Client: My target, a gene transfer agent family protein from Alphaproteobacteria, offers a largely helical site where oily side chains lie beside charged ones. How can a nanobody cover the first kind while satisfying the second?

The target: MSTTHREFFGDAERDFRLTPKLIGELERLTDAGIGALCKRLFAGDFSHKDICETVRLGLIGGGEDPQSAANLVAVYASDAPLARVYPTAVSILEAAWFGVDEETEEAAE

The starting nanobody: QVQLVESGGALVQPGGSLRLSCAASGFKRRIIIARWYRQAPGKEREWVAGMLYSNDYKSYEDSVKGRFTISRDDARNTVYLQMNSLKPEDTAVYYCNVLSDEAYWGQGTQVTVSS

Consultant: It needs close nonpolar packing, with partners for the polar groups it buries. Every structure here, and every verdict on whether binding rises, falls or holds, is computed rather than measured. Numbering is sequential along each chain, and all replacements are in the binder.

Client: The first round changes tyrosine 57 to leucine, in CDR2. What happens?

Consultant: It scores far below the starting design. Tyr57 rests against the target's Trp97 and Phe98, whereas the leucine variant cannot be placed reliably. A shorter, branched side chain probably substitutes poorly for a flat ring beside these aromatics.

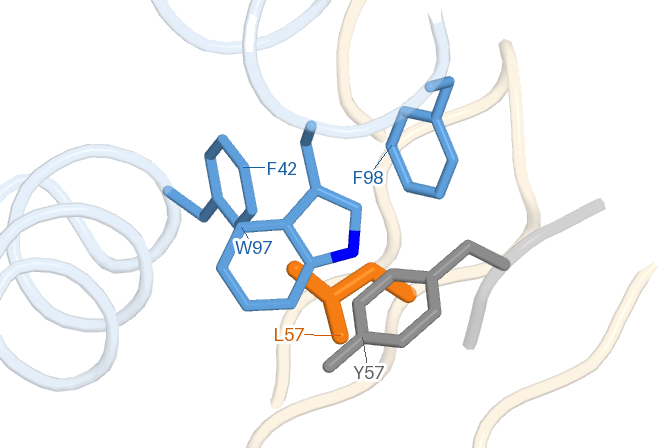
Tyrosine 57 to leucine, with the old side chain gray, the new one orange, and target Phe42, Trp97 and Phe98 blue. The close-ups each come from a single predicted structure, whose polar contacts are dashed; the text counts only contacts that most of the models share.

Client: What about arginine 30 to lysine, in CDR1?

Consultant: The modelled interface deteriorates sharply. Arg30 hydrogen-bonds to target Ser91 and forms a salt bridge with Glu94. Lysine keeps the charge, yet docking becomes uncertain, suggesting that arginine's broad, multi-donor tip matters.

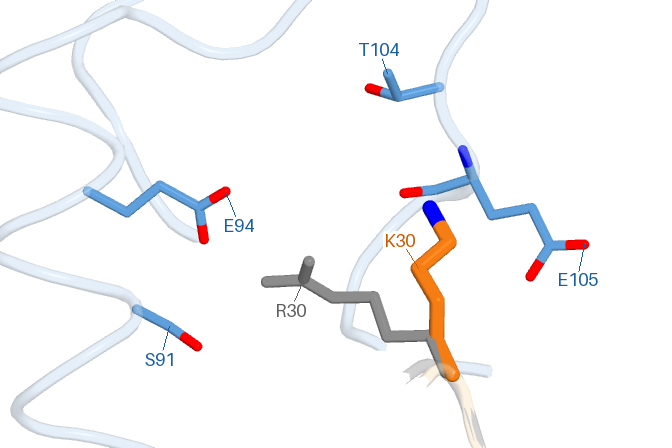
Arginine 30 to lysine, overlaid on the earlier pose near target Ser91 and Glu94.

Client: And leucine 99 to tryptophan, in CDR3?

Consultant: That is predicted to weaken binding greatly. Leu99 nestles against target Tyr86, Pro87 and Val90. No convincing complex emerges with tryptophan, which may be too bulky there.

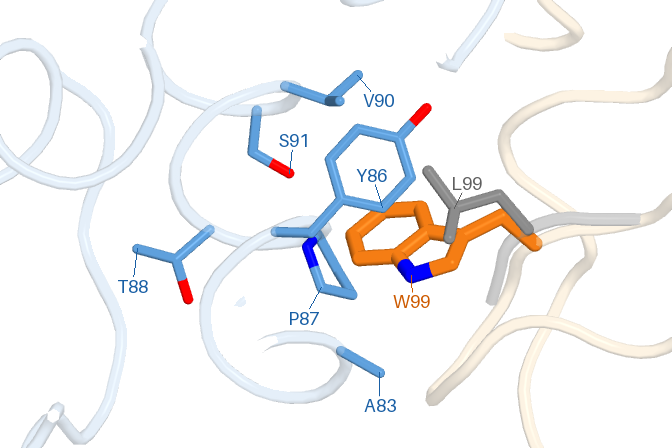
Leucine 99 to tryptophan, overlaid on the earlier pose near target Tyr86, Pro87 and Val90.

Client: Isoleucine 33 to arginine, with leucine 99 to histidine?

Consultant: The pair scores far below the start. Ile33, in CDR1, covers target Phe42 and Val90, continuing the nonpolar patch under Leu99. Polar replacements there plausibly explain the unsettled docking, though neither is isolated.

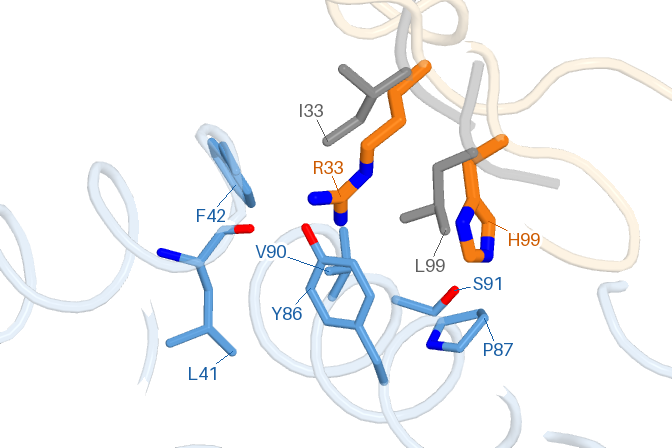
Isoleucine 33 to arginine and leucine 99 to histidine, overlaid on the earlier pose near target Phe42, Tyr86 and Val90.

Client: How does arginine 29 to glycine fare?

Consultant: The modelled interface deteriorates severely, leaving no dependable orientation. Arg29 has no persistent target partner, so contacts do not explain this. Glycine might make CDR1 too flexible.

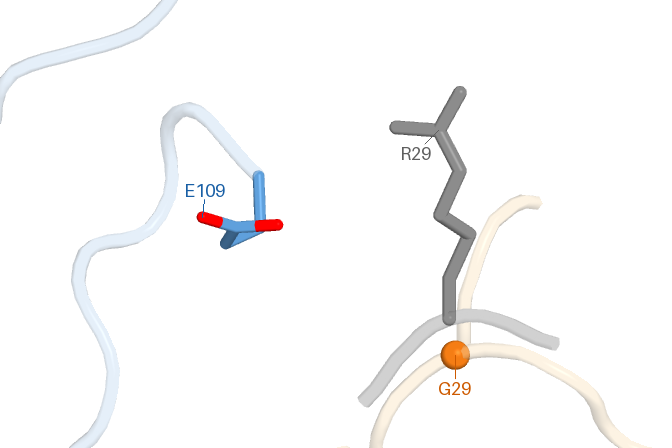
Arginine 29 to glycine, overlaid on the earlier pose with target Glu109.

Client: Arginine 30 to tyrosine, plus leucine 99 to tyrosine?

Consultant: Together they are predicted to weaken binding substantially, and the new contacts are uncertain. Tyrosine cannot reproduce the salt bridge to target Glu94, and the other ring may crowd target Tyr86 and Pro87.

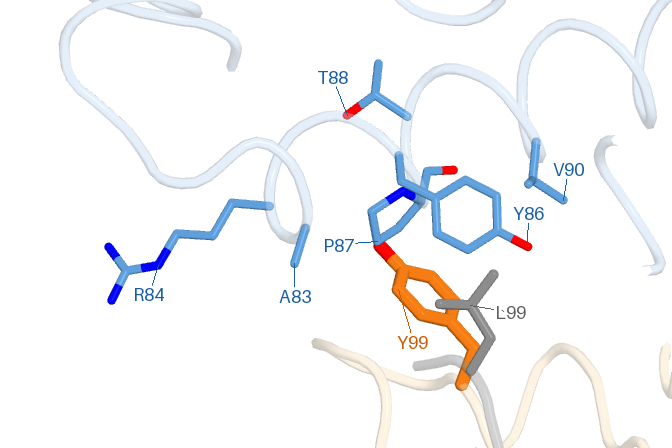
Leucine 99 to tyrosine, overlaid on the earlier pose near target Tyr86, Pro87 and Val90.

Client: Arginine 30 to valine on its own?

Consultant: It scores far below the start, with no trustworthy placement. Valine's short hydrocarbon offers neither a hydrogen bond to target Ser91 nor a charge for Glu94. Alongside the lysine result, this suggests a specific need for arginine.

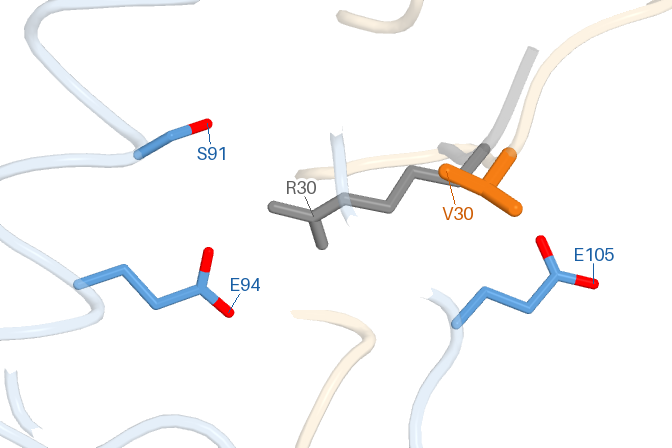
Arginine 30 to valine, overlaid on the earlier pose near target Ser91 and Glu94.

Client: What about leucine 52 to tyrosine and serine 54 to arginine, in CDR2?

Consultant: The modelled interface improves, and this becomes the running best. Tyr52 keeps leucine's contacts with target Phe42 and Phe98 and also reaches Glu94. Arg54 gives up serine's hydrogen bond to that glutamate, only grazing target Glu94, Val100 and Glu105.

Elsewhere, binder Trp47 trades target Lys39 for Phe42, binder Arg35 stops touching target Ala43, and binder Lys65 no longer lies near the like charge of Lys39. A ring with a polar tip may suit this border between oily and acidic surface, but the two replacements share the credit.

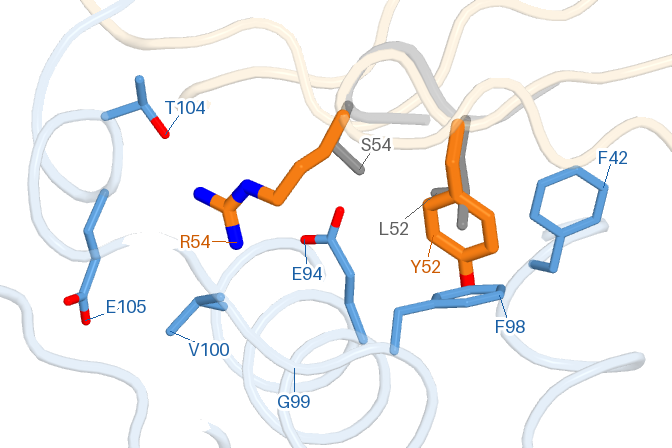
Leucine 52 to tyrosine and serine 54 to arginine, with target Phe42, Glu94, Phe98 and Val100.

Client: Glutamate 102 to asparagine and alanine 103 to aspartate, in CDR3?

Consultant: This scores above the running best, so both carry forward. Glu102 only brushes target Ala83 and Pro87, and Ala103 has no consistent partner. Now Asn102 settles against Ala83, and Asp103 against target Tyr86. The pair seems to seat the loop more closely on that helix, though their contributions cannot be separated.

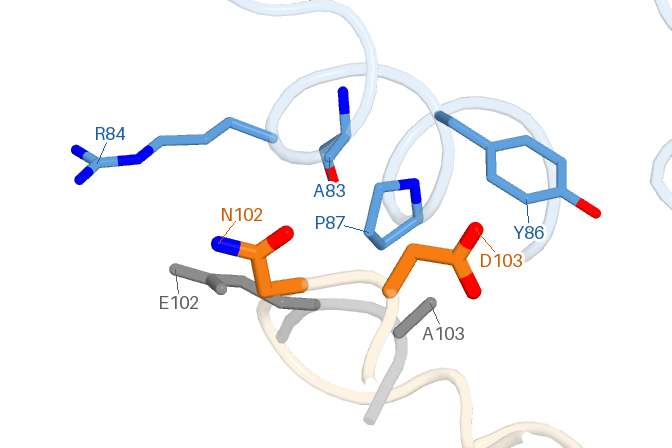
Glutamate 102 to asparagine and alanine 103 to aspartate, with target Ala83, Arg84, Tyr86 and Pro87.

Client: Arginine 54 to methionine, with asparagine 102 to tyrosine?

Consultant: The modelled interface deteriorates badly, and the binder's position becomes unclear. Arg54 merely skims target Glu94 and Val100, but its charge may still help. Alternatively, tyrosine may be too large where Asn102 meets target Ala83.

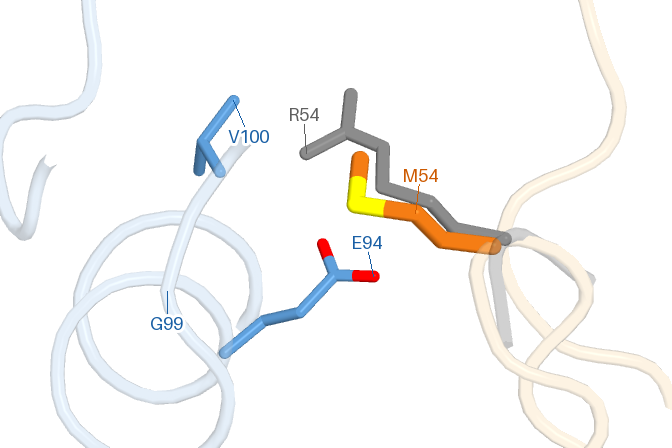
Arginine 54 to methionine, overlaid on the earlier pose near target Glu94 and Val100.

Client: Glycine 50 to phenylalanine, with tyrosine 57 to leucine?

Consultant: That scores far below the running best and yields no reliable complex. Gly50, in CDR2, just touches target Phe42, where a ring may not fit. The leucine, already costly alone, removes the ring lying against target Phe98, so phenylalanine's own effect is unknown.

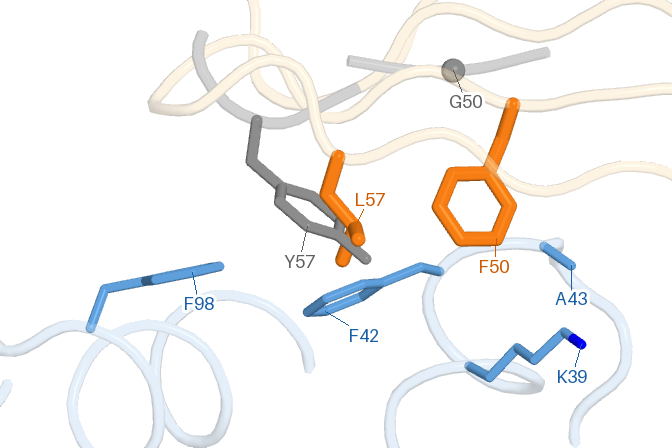
Glycine 50 to phenylalanine and tyrosine 57 to leucine, with target Phe42 and Phe98.

Client: Isoleucine 33 to tyrosine and asparagine 55 to tryptophan?

Consultant: This round is predicted to weaken binding considerably. Ile33 already fits against target Phe42 and Val90, and Asn55 against target Phe98. Either larger ring could overfill its space, but the resulting geometry is too uncertain to tell.

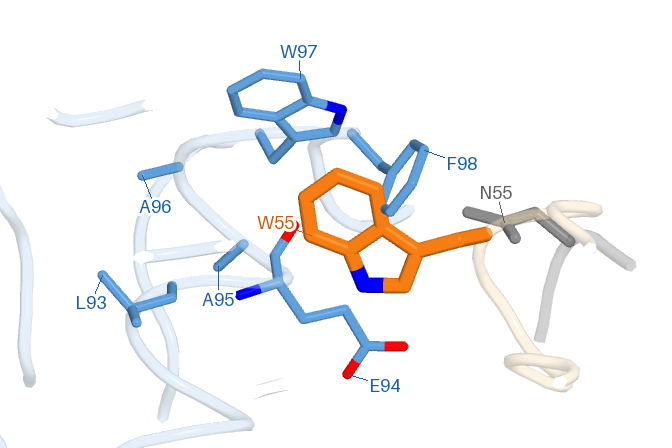
Asparagine 55 to tryptophan, overlaid on the earlier pose near target Glu94, Trp97 and Phe98.

Client: Isoleucine 32 to leucine and arginine 54 to leucine?

Consultant: The variant scores far below the running best, without a settled binding mode. Ile32 leans on target Pro87, a fit that different branching might disturb. The other replacement removes a positive charge near target Glu94, which could also matter.

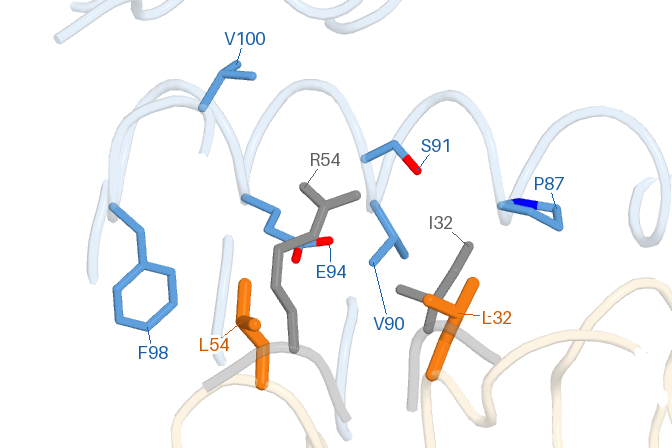
Isoleucine 32 to leucine and arginine 54 to leucine, with target Pro87, Glu94 and Val100.

Client: Tyrosine 57 to isoleucine, with asparagine 102 to histidine?

Consultant: The modelled interface deteriorates greatly. Neither the contact of Tyr57 with target Phe98 nor that of Asn102 with target Ala83 has a dependable successor. This fits a preference for a ring at 57, although histidine may contribute.

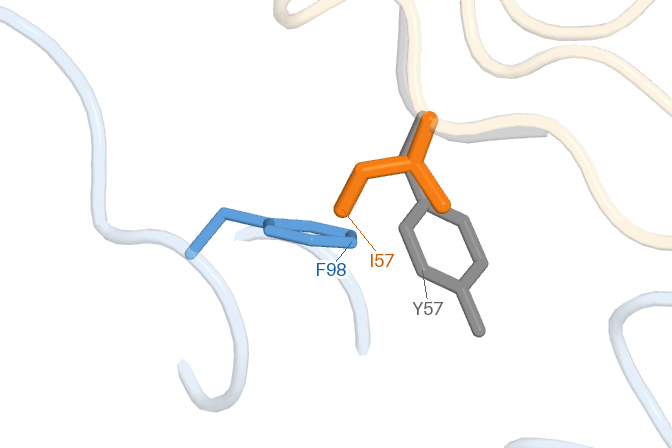
Tyrosine 57 to isoleucine, overlaid on the earlier pose near target Phe98.

Client: Arginine 35 to glycine and asparagine 102 to serine?

Consultant: They are predicted to weaken binding sharply, leaving the docking unresolved. Arg35 hydrogen-bonds to the target's Phe42 backbone and to Tyr86, also lying against that tyrosine. Glycine erases this bridge, a likely cost, while serine may cover target Ala83 less well.

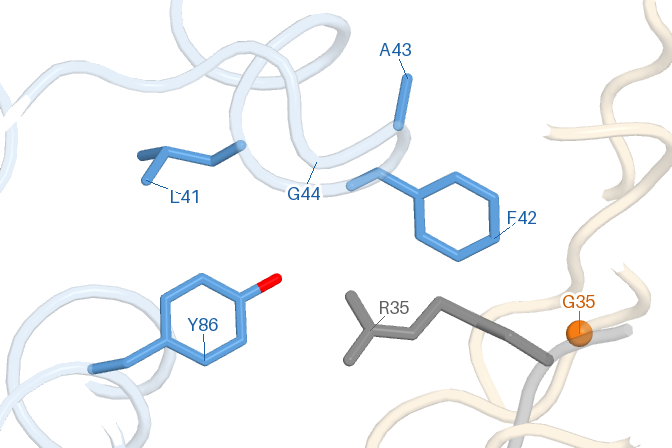
Arginine 35 to glycine, with target Phe42, Ala43 and Tyr86.

Client: What does tyrosine 52 to histidine do?

Consultant: It scores about level with the running best, which keeps Tyr52. Histidine preserves contact with target Phe42, Glu94 and Phe98 and adds a hydrogen bond to Glu94, which also gains a salt bridge from binder Arg54. However, binder Trp47 and Ser59 lose touch with Phe42. The polar gains and packing losses may cancel.

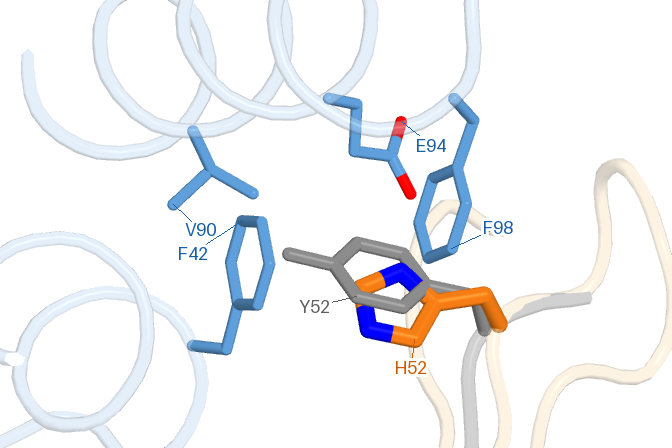
Tyrosine 52 to histidine, with target Phe42, Glu94 and Phe98.

Client: Arginine 54 to histidine, with leucine 99 to alanine?

Consultant: The modelled interface deteriorates steeply, and no clear arrangement emerges. Alanine probably leaves a gap where Leu99 meets target Tyr86, Pro87 and Val90. Histidine is also shorter than arginine and usually neutral, a possible further loss near target Glu94.

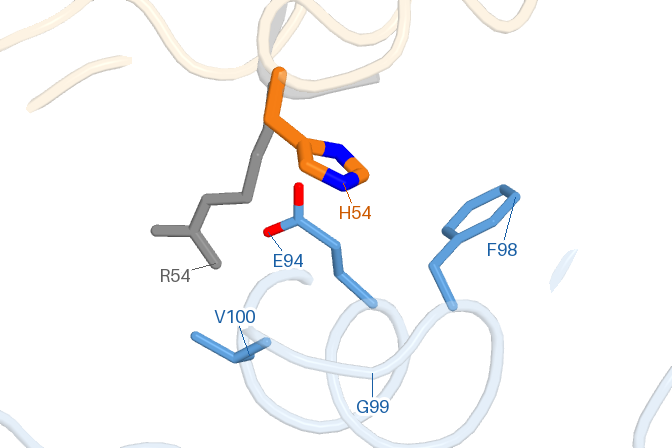
Arginine 54 to histidine, overlaid on the earlier pose near target Glu94 and Val100.

Client: Arginine 30 to leucine and arginine 35 to lysine?

Consultant: This scores far below the running best and cannot be positioned with confidence. Leucine forfeits the polar links to target Ser91 and Glu94, while lysine may struggle to bridge target Phe42 and Tyr86. Since replacing Arg30 is costly alone, lysine's share is unclear.

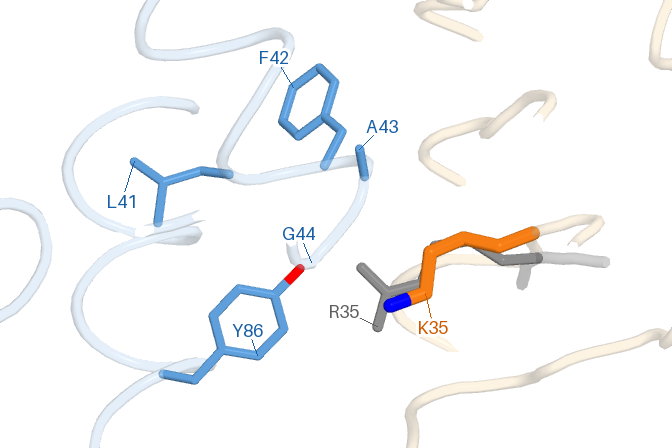
Arginine 35 to lysine, with target Phe42, Ala43 and Tyr86.

Client: And asparagine 55 to histidine, in CDR2?

Consultant: That is predicted to strengthen binding, and it joins the running best. Asn55 touches only target Phe98. His55 keeps that contact while pressing against target Glu94 and hydrogen-bonding to it, and binder Tyr57 now reaches target Phe42. A compact polar ring seems suited to serving aromatic and acidic neighbours at once.

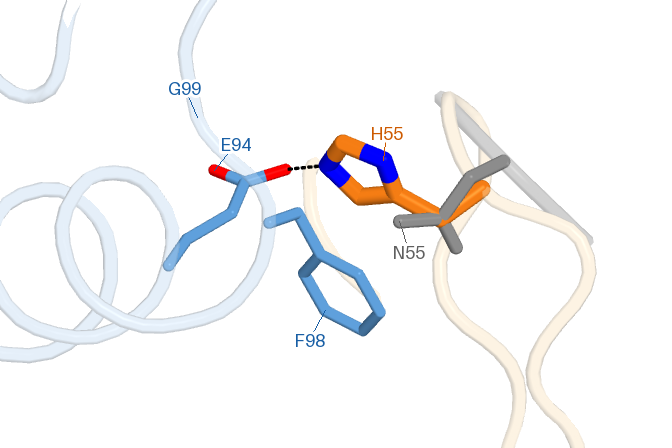
Asparagine 55 to histidine, with target Glu94, Phe98 and Gly99.

Client: Which design is best overall?

Consultant: The one carrying leucine 52 to tyrosine, serine 54 to arginine, asparagine 55 to histidine, glutamate 102 to asparagine and alanine 103 to aspartate. It scores far above the start, with a confidently predicted interface.

Its sequence: QVQLVESGGALVQPGGSLRLSCAASGFKRRIIIARWYRQAPGKEREWVAGMYYRHDYKSYEDSVKGRFTISRDDARNTVYLQMNSLKPEDTAVYYCNVLSDNDYWGQGTQVTVSS

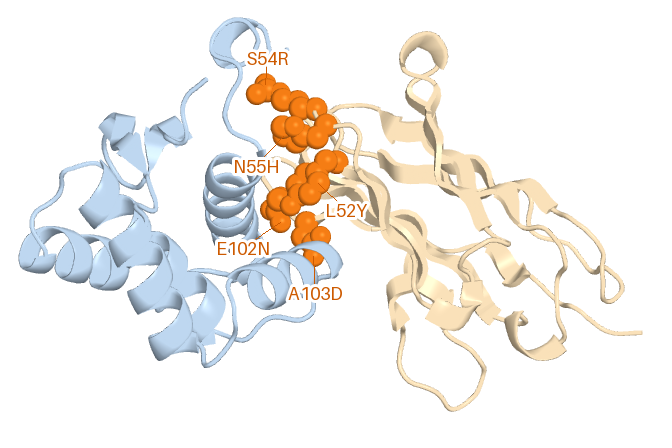
The final complex, with the target pale blue, the binder pale orange, and side chains differing from the start as orange spheres.

Client: So what does this target want from a binder?

Consultant: The predictions favor arginine at binder position 30, for target Ser91 and Glu94, and probably at 35, bridging the target's Phe42 backbone and Tyr86. They favor medium-sized aliphatic side chains at 32, 33 and 99 over target Phe42, Tyr86, Pro87 and Val90.

Around target Phe42, Glu94 and Phe98, they prefer rings with polar groups: tyrosine or histidine at 52, histidine at 55 and tyrosine at 57. Binder Asn102 and Asp103 together suit target Ala83 and Tyr86.

They argue against replacing Arg30, or placing glycine at 29, leucine at 57 or tryptophan at 99. More tentatively, because the evidence comes from paired replacements, they discourage bulky or charged residues at 33, large ones at 102 and removing Arg54.